Our target is a bacterial enzyme, the alanine N-acetyltransferase that modifies ribosomal protein bS18. The site runs along an arginine-rich helix with exposed leucines, then across neighbouring strands and loops bearing aromatic and polar side chains.

Here is the target: MRRSDLAAVVELERRTFAHPWTARLFLRELRLPFSKIVVARSSEAGEGRVVGYICRWLRDGDVEIQNVAVHPDWRRRSIARSLVESVLAEAAEVGAERVLLEARRHNQPAIDLYRSLGFVETGIRRRYYADGEDALLMERRPIRGDA

And here is our starting minibinder, 67 residues long: MSEEQEKIKDKFIDWYNFDPEEAKKAYEEGKKLGFTDEMFEEFKKIAEKENDEFFRDPDALRRKHKR

Predicted starting complex, target first:
């Protein structure tokens, strides 16, 4: 993600979440040395529109997925899957020990996607989200390129 | 505070730590809408405090922003 993507990412965020991240939160994220935001673009003509993003932290040998968003009009499993696969590929390339995430316990589409990508449940954090919903903790070991 | 004033306040706070030119534009627009220099000093304090808290402990602050 480049700073020039900020306006599009903020607009996507506002369309996707009831409590969206602010522009300044994304700007702070870009200054963290262990953080990376990868954007997904449509193949439409011209500059290609941002249709999704993934934020991950890479530190201490672990990869932590912080957020995944896909524009409502492009809500197909292929975009979210591709974003997560890009993080899994990076984790394998750098030799990370595991990839971790939290998902809303009742977000069955996300949980199904992560299970299909080899993530397994490792626990639950009660009342983790601001509205009181529990988080499902999930992780996977990256697939090594020498398999 | 009007909707236009809220947007200018947010623009100033968003950019204060990241882009002096955008923050200056928001300051100049806000003055036209009746914001005082005292109000902008409060906005600076909000922006600085949020920035300092985030970089001091991003894990603790990230939990407040999970979705």
């Amino acid at each position: 993600m480049r700073r020039s993507d900020l306006a599009a990412v903020v607009e996507l965020e506002r369309r996707t979440f009831a409590h969206p991240w602010t522009a300044r939160l994304f700007l702070r994220e870009l200054r963290l040395p262990f953080s990376k935001i990868v954007v997904a673009r449509s193949s439409e003509a011209g500059e290609g529109r941002v249709v999704g993003y993934i934020c991950r932290w890479l530190r201490d040998g672990d990869v932590e997925i912080q957020n995944v968003a896909v524009h409502p009009d492009w809500r197909r499993r292929s975009i979210a899957r591709s974003l997560v696969e890009s993080v899994l590929a990076e984790a394998a390339e750098v030799g990370a020990e595991r990839v971790l995430l939290e998902a809303r316990r009742h977000n069955q589409p996300a949980i199904d996607l992560y299970r299909s990508l080899g993530f397994v449940e490792t626990g639950i954090r009660r009342r983790y989200y601001a509205d009181g919903e529990d988080a499902l903790l999930m992780e996977r070991r990256p697939i090594r390129g020498d398999a | 505070m009007s909707e236009e004033q809220e947007k200018i306040k947010d623009k100033f706070i968003d950019w204060y730590n990241f882009d002096p030119e955008e923050a200056k534009k928001a300051y100049e627009e806000g003055k036209k809408l009746g914001f005082t220099d005292e109000m902008f000093e409060e906005f600076k304090k909000i922006a600085e405090k949020e920035n300092d808290e985030f970089f001091r402990d991003p894990d603790a602050l990230r939990r407040k922003h999970k979705r």

Every structure and binding effect here comes from computation, not experiment. We compare each trial with the best design so far, called the reference, and carry swaps forward only when they improve on it. Swapped residues always belong to the binder, and the partners they touch belong to the target.

## Trial 1: I13L and R67L

Ile13, in helix 1, rests against Arg24. Arg67, at the tail's tip, pairs with Glu13 and touches Phe17, His19 and Trp21. The variant is probably the stronger binder, and becomes our reference. Leu13 keeps the Arg24 contact, while Leu67 meets His19 and Ala130 and hydrogen-bonds to Arg104 through its backbone. The repositioned tail may help, but we can't separate the swaps.

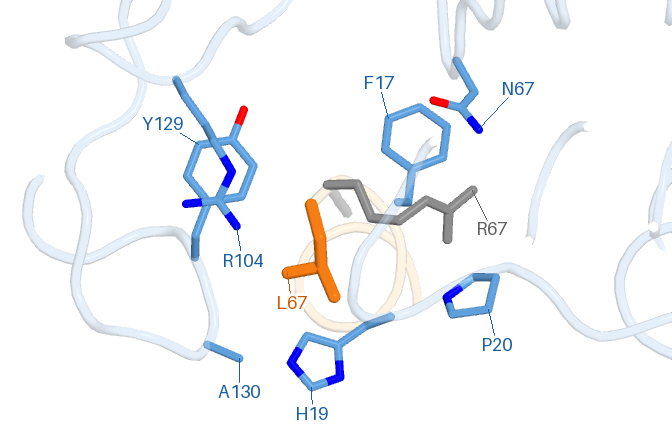
R67L near the target's Phe17, His19 and Arg104, with the old side chain gray, the new orange and target residues blue. The close-ups each come from a single predicted structure, whose polar contacts are dashed; the text goes by what most predictions agree on, which may be fewer bonds.

## Trial 2: D14E and F18I

Asp14, in helix 1, touches Ala23 and holds Arg24 by both charge and backbone. Phe18, in the following loop, lies across Arg24, Leu27, Arg28 and Arg31. The result is a far looser predicted binder, with no reliable placement. Aspartate's short reach, the broad ring, or both may matter.

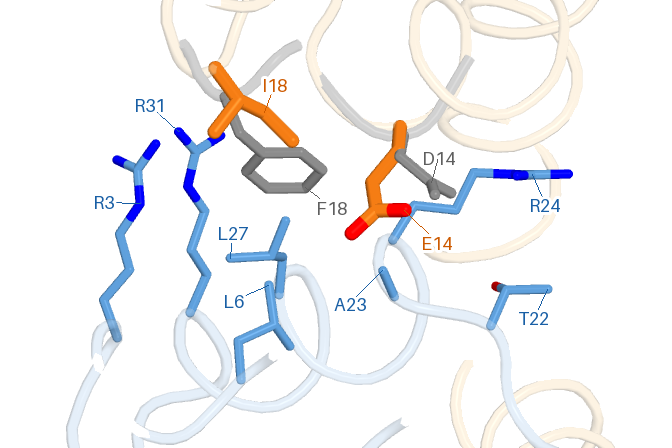
D14E and F18I, overlaid on the reference pose, near the target's Arg24, Leu27 and Arg31.

## Trial 3: F54Y and H65Y

Phe54, in helix 3, sits among Leu25, Arg28 and Leu32. His65, in helix 4, meets Trp21 and Leu25. These swaps lower predicted affinity. The contacts survive, and Tyr54 even adds a hydrogen bond to Glu29. Perhaps burying a hydroxyl costs more than that bond repays, though Tyr65 could also be responsible.

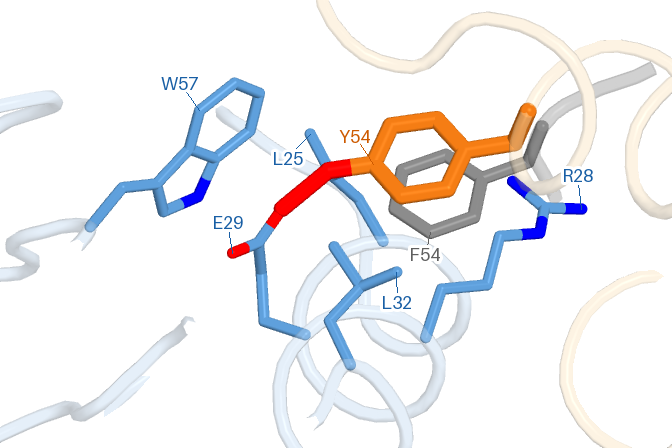
F54Y among the target's Leu25, Arg28, Glu29 and Leu32.

## Trial 4: N51D and R63K

Asn51, in helix 3, grazes Arg28, and Arg63, in helix 4, leans on Tyr128. Versus the reference, this is probably a much weaker binder, and it finds no convincing position. The swaps look conservative, and the contacts don't explain so large a loss.

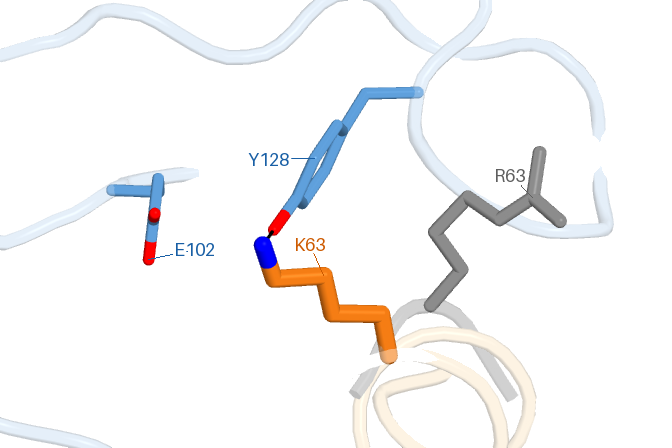
R63K beside the target's Glu102 and Tyr128.

## Trial 5: F18Y and E50W

Phe18 covers Leu27 and the surrounding arginines, while Glu50, in helix 3, forms a salt bridge with Arg24. We get a far looser binder in the prediction, with its placement uncertain. Trading an acid for bulk beside those arginines is a plausible cause, as is the added hydroxyl.

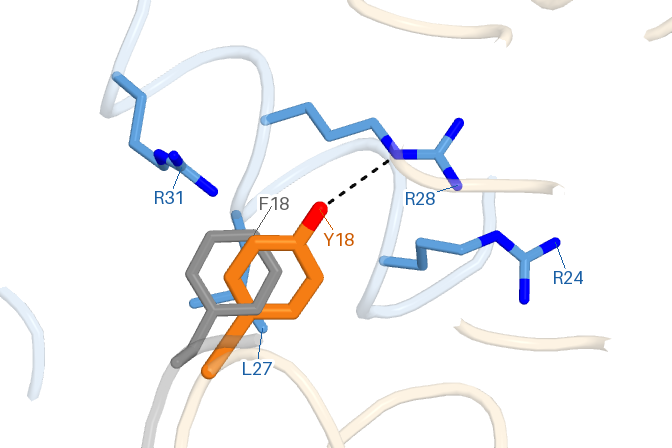
F18Y with the target's Arg24, Leu27, Arg28 and Arg31.

## Trial 6: N17L and L61F

Asn17, in the loop after helix 1, bonds to Arg31 through its backbone. Leu61, in helix 4, has no consistent partner. The pair raises predicted affinity, so we keep both. Leu17 only brushes Arg31, and Phe61 only brushes Leu25. Such light contacts don't readily explain the gain.

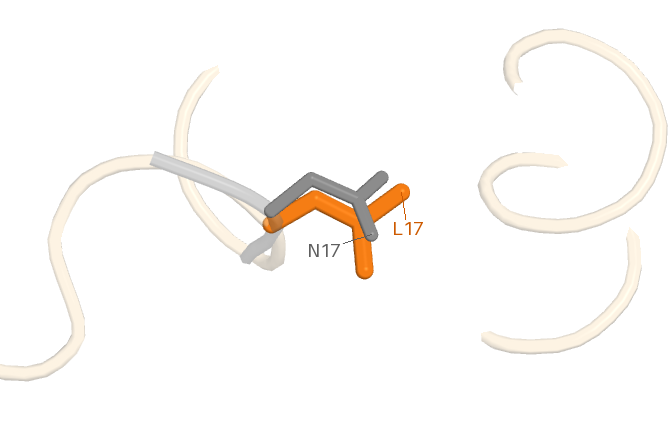
N17L, with no target residue near enough to draw.

## Trial 7: P58L and R62I

Both sit in helix 4, where Pro58 touches Leu32 and Trp57, and Arg62 hydrogen-bonds to Gln66. This variant is expected to bind much more weakly than the reference, and no dependable complex emerges. Proline may help shape the helix's start, or isoleucine, branched close to the backbone, may fit poorly.

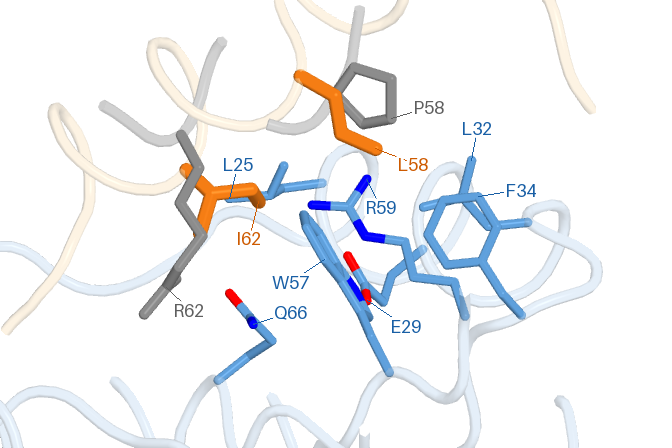
P58L and R62I near the target's Leu32, Trp57 and Gln66.

## Trial 8: D14H and E50D

Asp14 pairs with Arg24, and Glu50 with Arg24 and Arg28. The resulting binder is modelled as far looser, without a trustworthy pose. Removing one acid and shortening the other probably undermines the hold on these arginines.

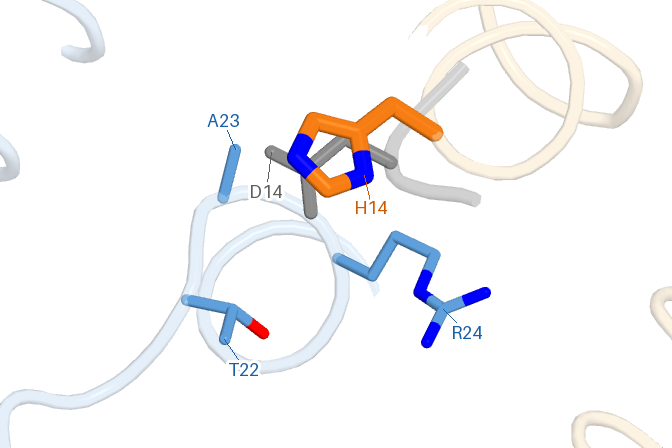
D14H beside the target's Thr22, Ala23 and Arg24.

## Trial 9: F18D and F54Y

Both phenylalanines lie against the target's helix, Phe18 around Leu27, and Phe54 around Leu25 and Leu32. The swaps sharply lower computed affinity. Asp18 gains a salt bridge to Arg31 and Tyr54 bonds to Glu29, while the binder's Asn51 loses its bond to Arg28. New polar links apparently can't replace a nonpolar ring's fit.

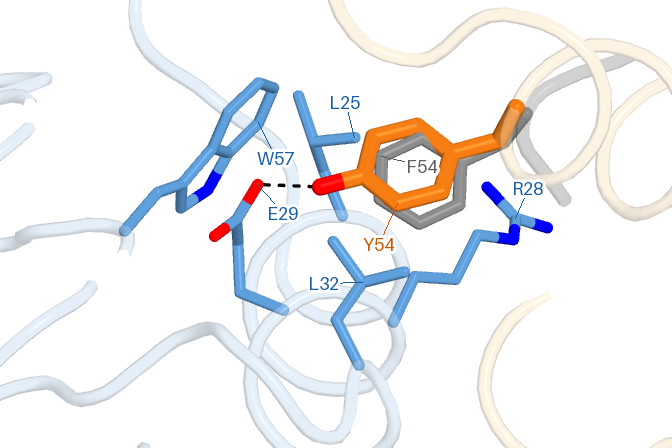
F54Y near the target's Leu25, Glu29 and Leu32.

## Trial 10: F54Q and D59Y

Phe54 occupies its leucine patch. Asp59, in helix 4, pairs with Arg59 but sits near the like-charged Glu64. This is probably a much weaker binder than the reference. Tyr59 hydrogen-bonds to Glu64, giving up the salt bridge. Gln54 bonds to Arg28 and Glu29 but leaves the leucines. Either loss could outweigh the new bonds.

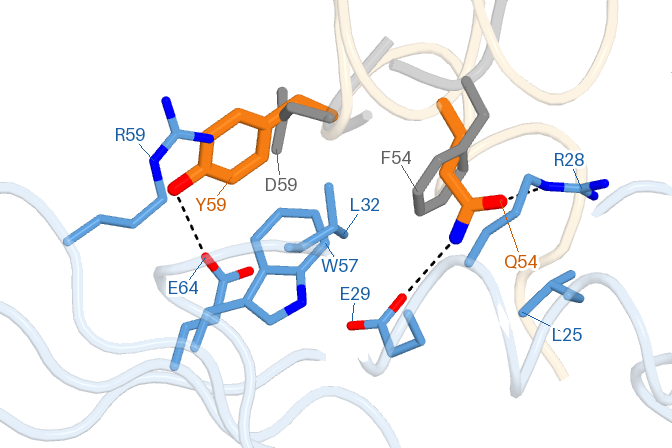
F54Q and D59Y with the target's Arg28, Glu29, Arg59 and Glu64.

## Trial 11: D10E and W15F

In helix 1, Asp10 scarcely reaches Arg24, and Trp15 lies on Leu6 and Leu27. The result is a tighter predicted binder, and our new reference. Glu10 forms a salt bridge with Arg24, while Phe15 keeps the leucine contacts. Glutamate's extra reach is an attractive explanation, though the smaller ring may contribute.

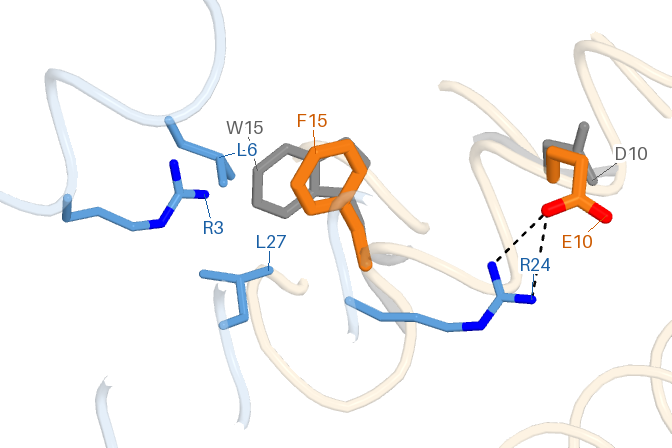
D10E and W15F near the target's Leu6, Arg24 and Leu27.

## Trial 12: D14V and F54D

Asp14 grips Arg24, and Phe54 covers Leu25, Arg28 and Leu32. Predicted affinity falls far below the reference, and the binder can't be placed with confidence. We have a greasy group where a charge paired, and a charge where a ring packed, so both are plausible mismatches.

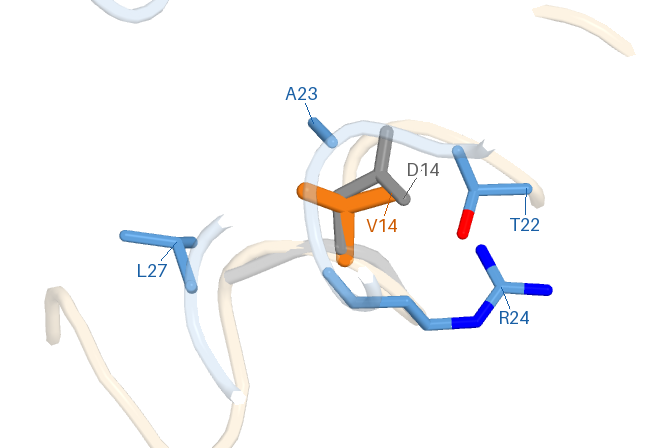
D14V, overlaid on the reference pose, beside the target's Ala23 and Arg24.

## Trial 13: R62M and L67N

Arg62 lies against Trp21 and Trp57 and bonds to Gln66, while Leu67 now lacks a lasting contact. The variant is probably the stronger binder, and we carry it forward. Met62 nestles among Trp21, Leu25 and Trp57. The binder's Asn67 bonds to Glu13, touches Phe17 and reaches Arg104 through its backbone. A flexible nonpolar chain may suit the tryptophans, and an amide the more polar surroundings of the tail.

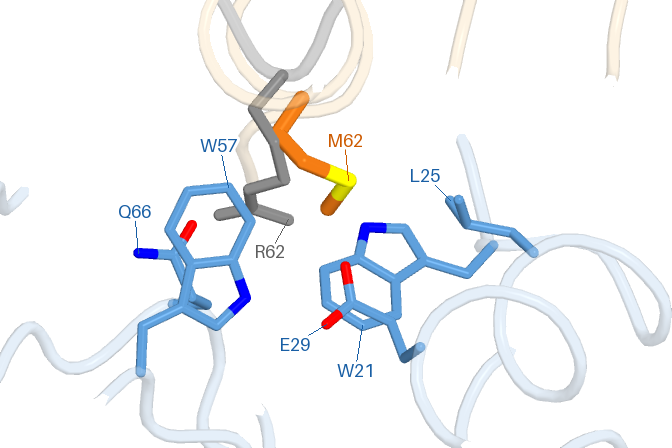
R62M among the target's Trp21, Leu25 and Trp57.

## Trial 14: D19E and K66Y

Asp19, in the loop after helix 1, pairs with Arg3. In the tail, Lys66 pairs with Glu102, bonds to Gln66 and lies along Tyr128 and Tyr129. This gives a looser predicted binder. Glu19 retains its salt bridge. Tyr66 finds new contacts, including Trp21, but can't offer Glu102 a positive charge, which may explain the drop.

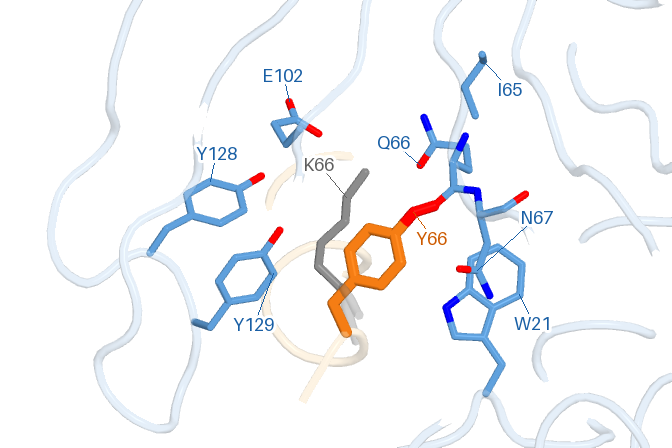
K66Y near the target's Trp21, Gln66, Glu102 and Tyr129.

## Trial 15: F54Q and H65F

Phe54 and His65 both touch Leu25, and the histidine's backbone bonds to Trp21. The swaps greatly reduce modelled affinity. Phe65 preserves the histidine's contacts, whereas Gln54 again trades the leucines for hydrogen bonds to Arg28 and Glu29. The binder's Glu50 and Asn51 also lose contacts with Arg28. Disturbed packing around position 54 seems the likelier cause.

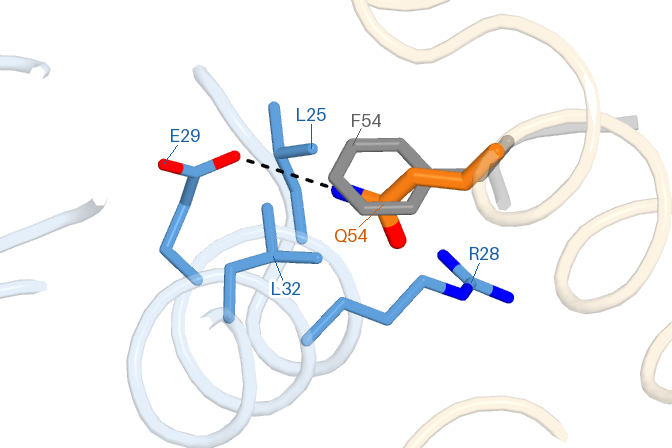
F54Q beside the target's Leu25, Arg28, Glu29 and Leu32.

## Trial 16: D14Y and N67Q

Asp14 holds Arg24, while the binder's Asn67 meets Glu13, Phe17 and Arg104. Versus the reference, we expect much weaker binding. Gln67 keeps those partners and adds others. Tyr14 rests on Arg24 and Leu27 without aspartate's polar bonds, and the binder's Phe15 leaves its leucines. That suggests the trouble lies in helix 1.

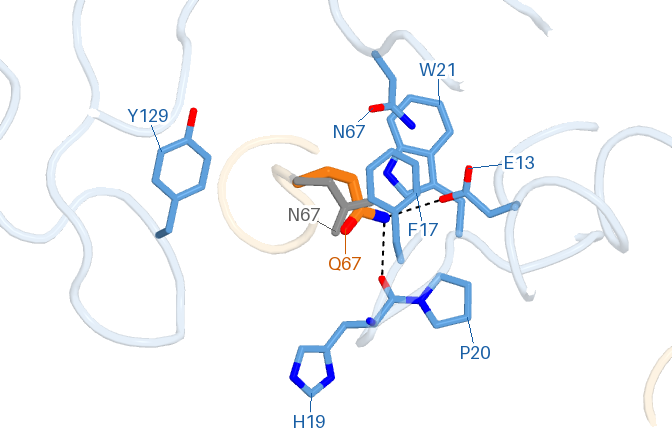
N67Q near the target's Glu13, Phe17, His19 and Trp21.

## Trial 17: D14P and F54W

Again we start from Asp14 on Arg24, and Phe54 between Leu25 and Leu32. The resulting binder is predicted to be far looser, with no clear docking position. Proline could distort helix 1 as well as remove its acid at this spot, and tryptophan may be too bulky.

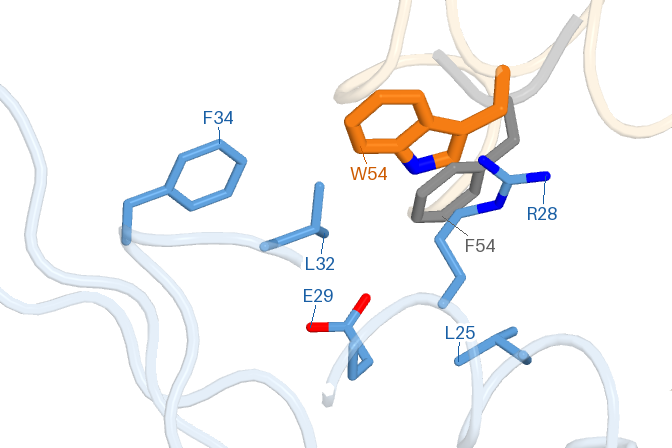
F54W among the target's Leu25, Arg28, Leu32 and Phe34.

## What this target wants

Our best design comes from trial 13 and is predicted to bind far better than the start, with a confidently modelled interface. It carries D10E, I13L, W15F, N17L, L61F, R62M and R67N, the last by way of leucine.

Here is its sequence: MSEEQEKIKEKFLDFYLFDPEEAKKAYEEGKKLGFTDEMFEEFKKIAEKENDEFFRDPDAFMRKHKN

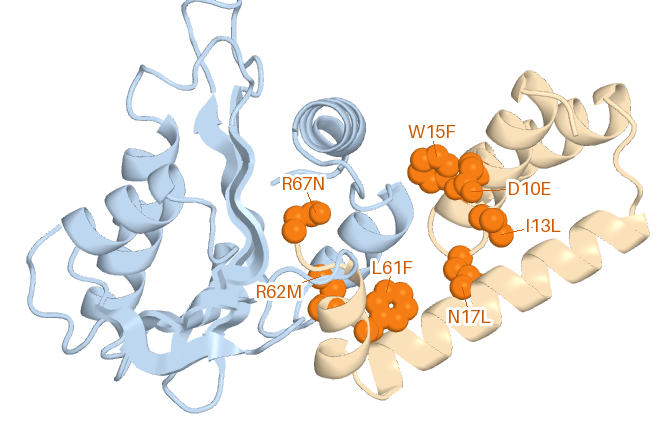
The final complex, with the target pale blue, the binder pale orange and side chains that differ from the start as orange spheres.

Because the swaps came in pairs, our lessons about single positions are inferences. The predictions favor acids at binder positions 10, 14 and 50, facing the target's Arg24 and, for position 50, Arg28. They favor phenylalanines at 15, 18 and 54, covering leucines and the nonpolar stems of arginines, alongside the binder's untested Phe55. Further along, they favor methionine at 62 against the target's tryptophans, lysine at 66 opposite Glu102, and asparagine at 67 near Glu13.

They argue against replacing the binder's Asp14, Phe18 or Phe54, since every variant that does so fares worse. In particular, they discourage giving up a well-seated nonpolar ring just to gain a hydrogen bond or salt bridge.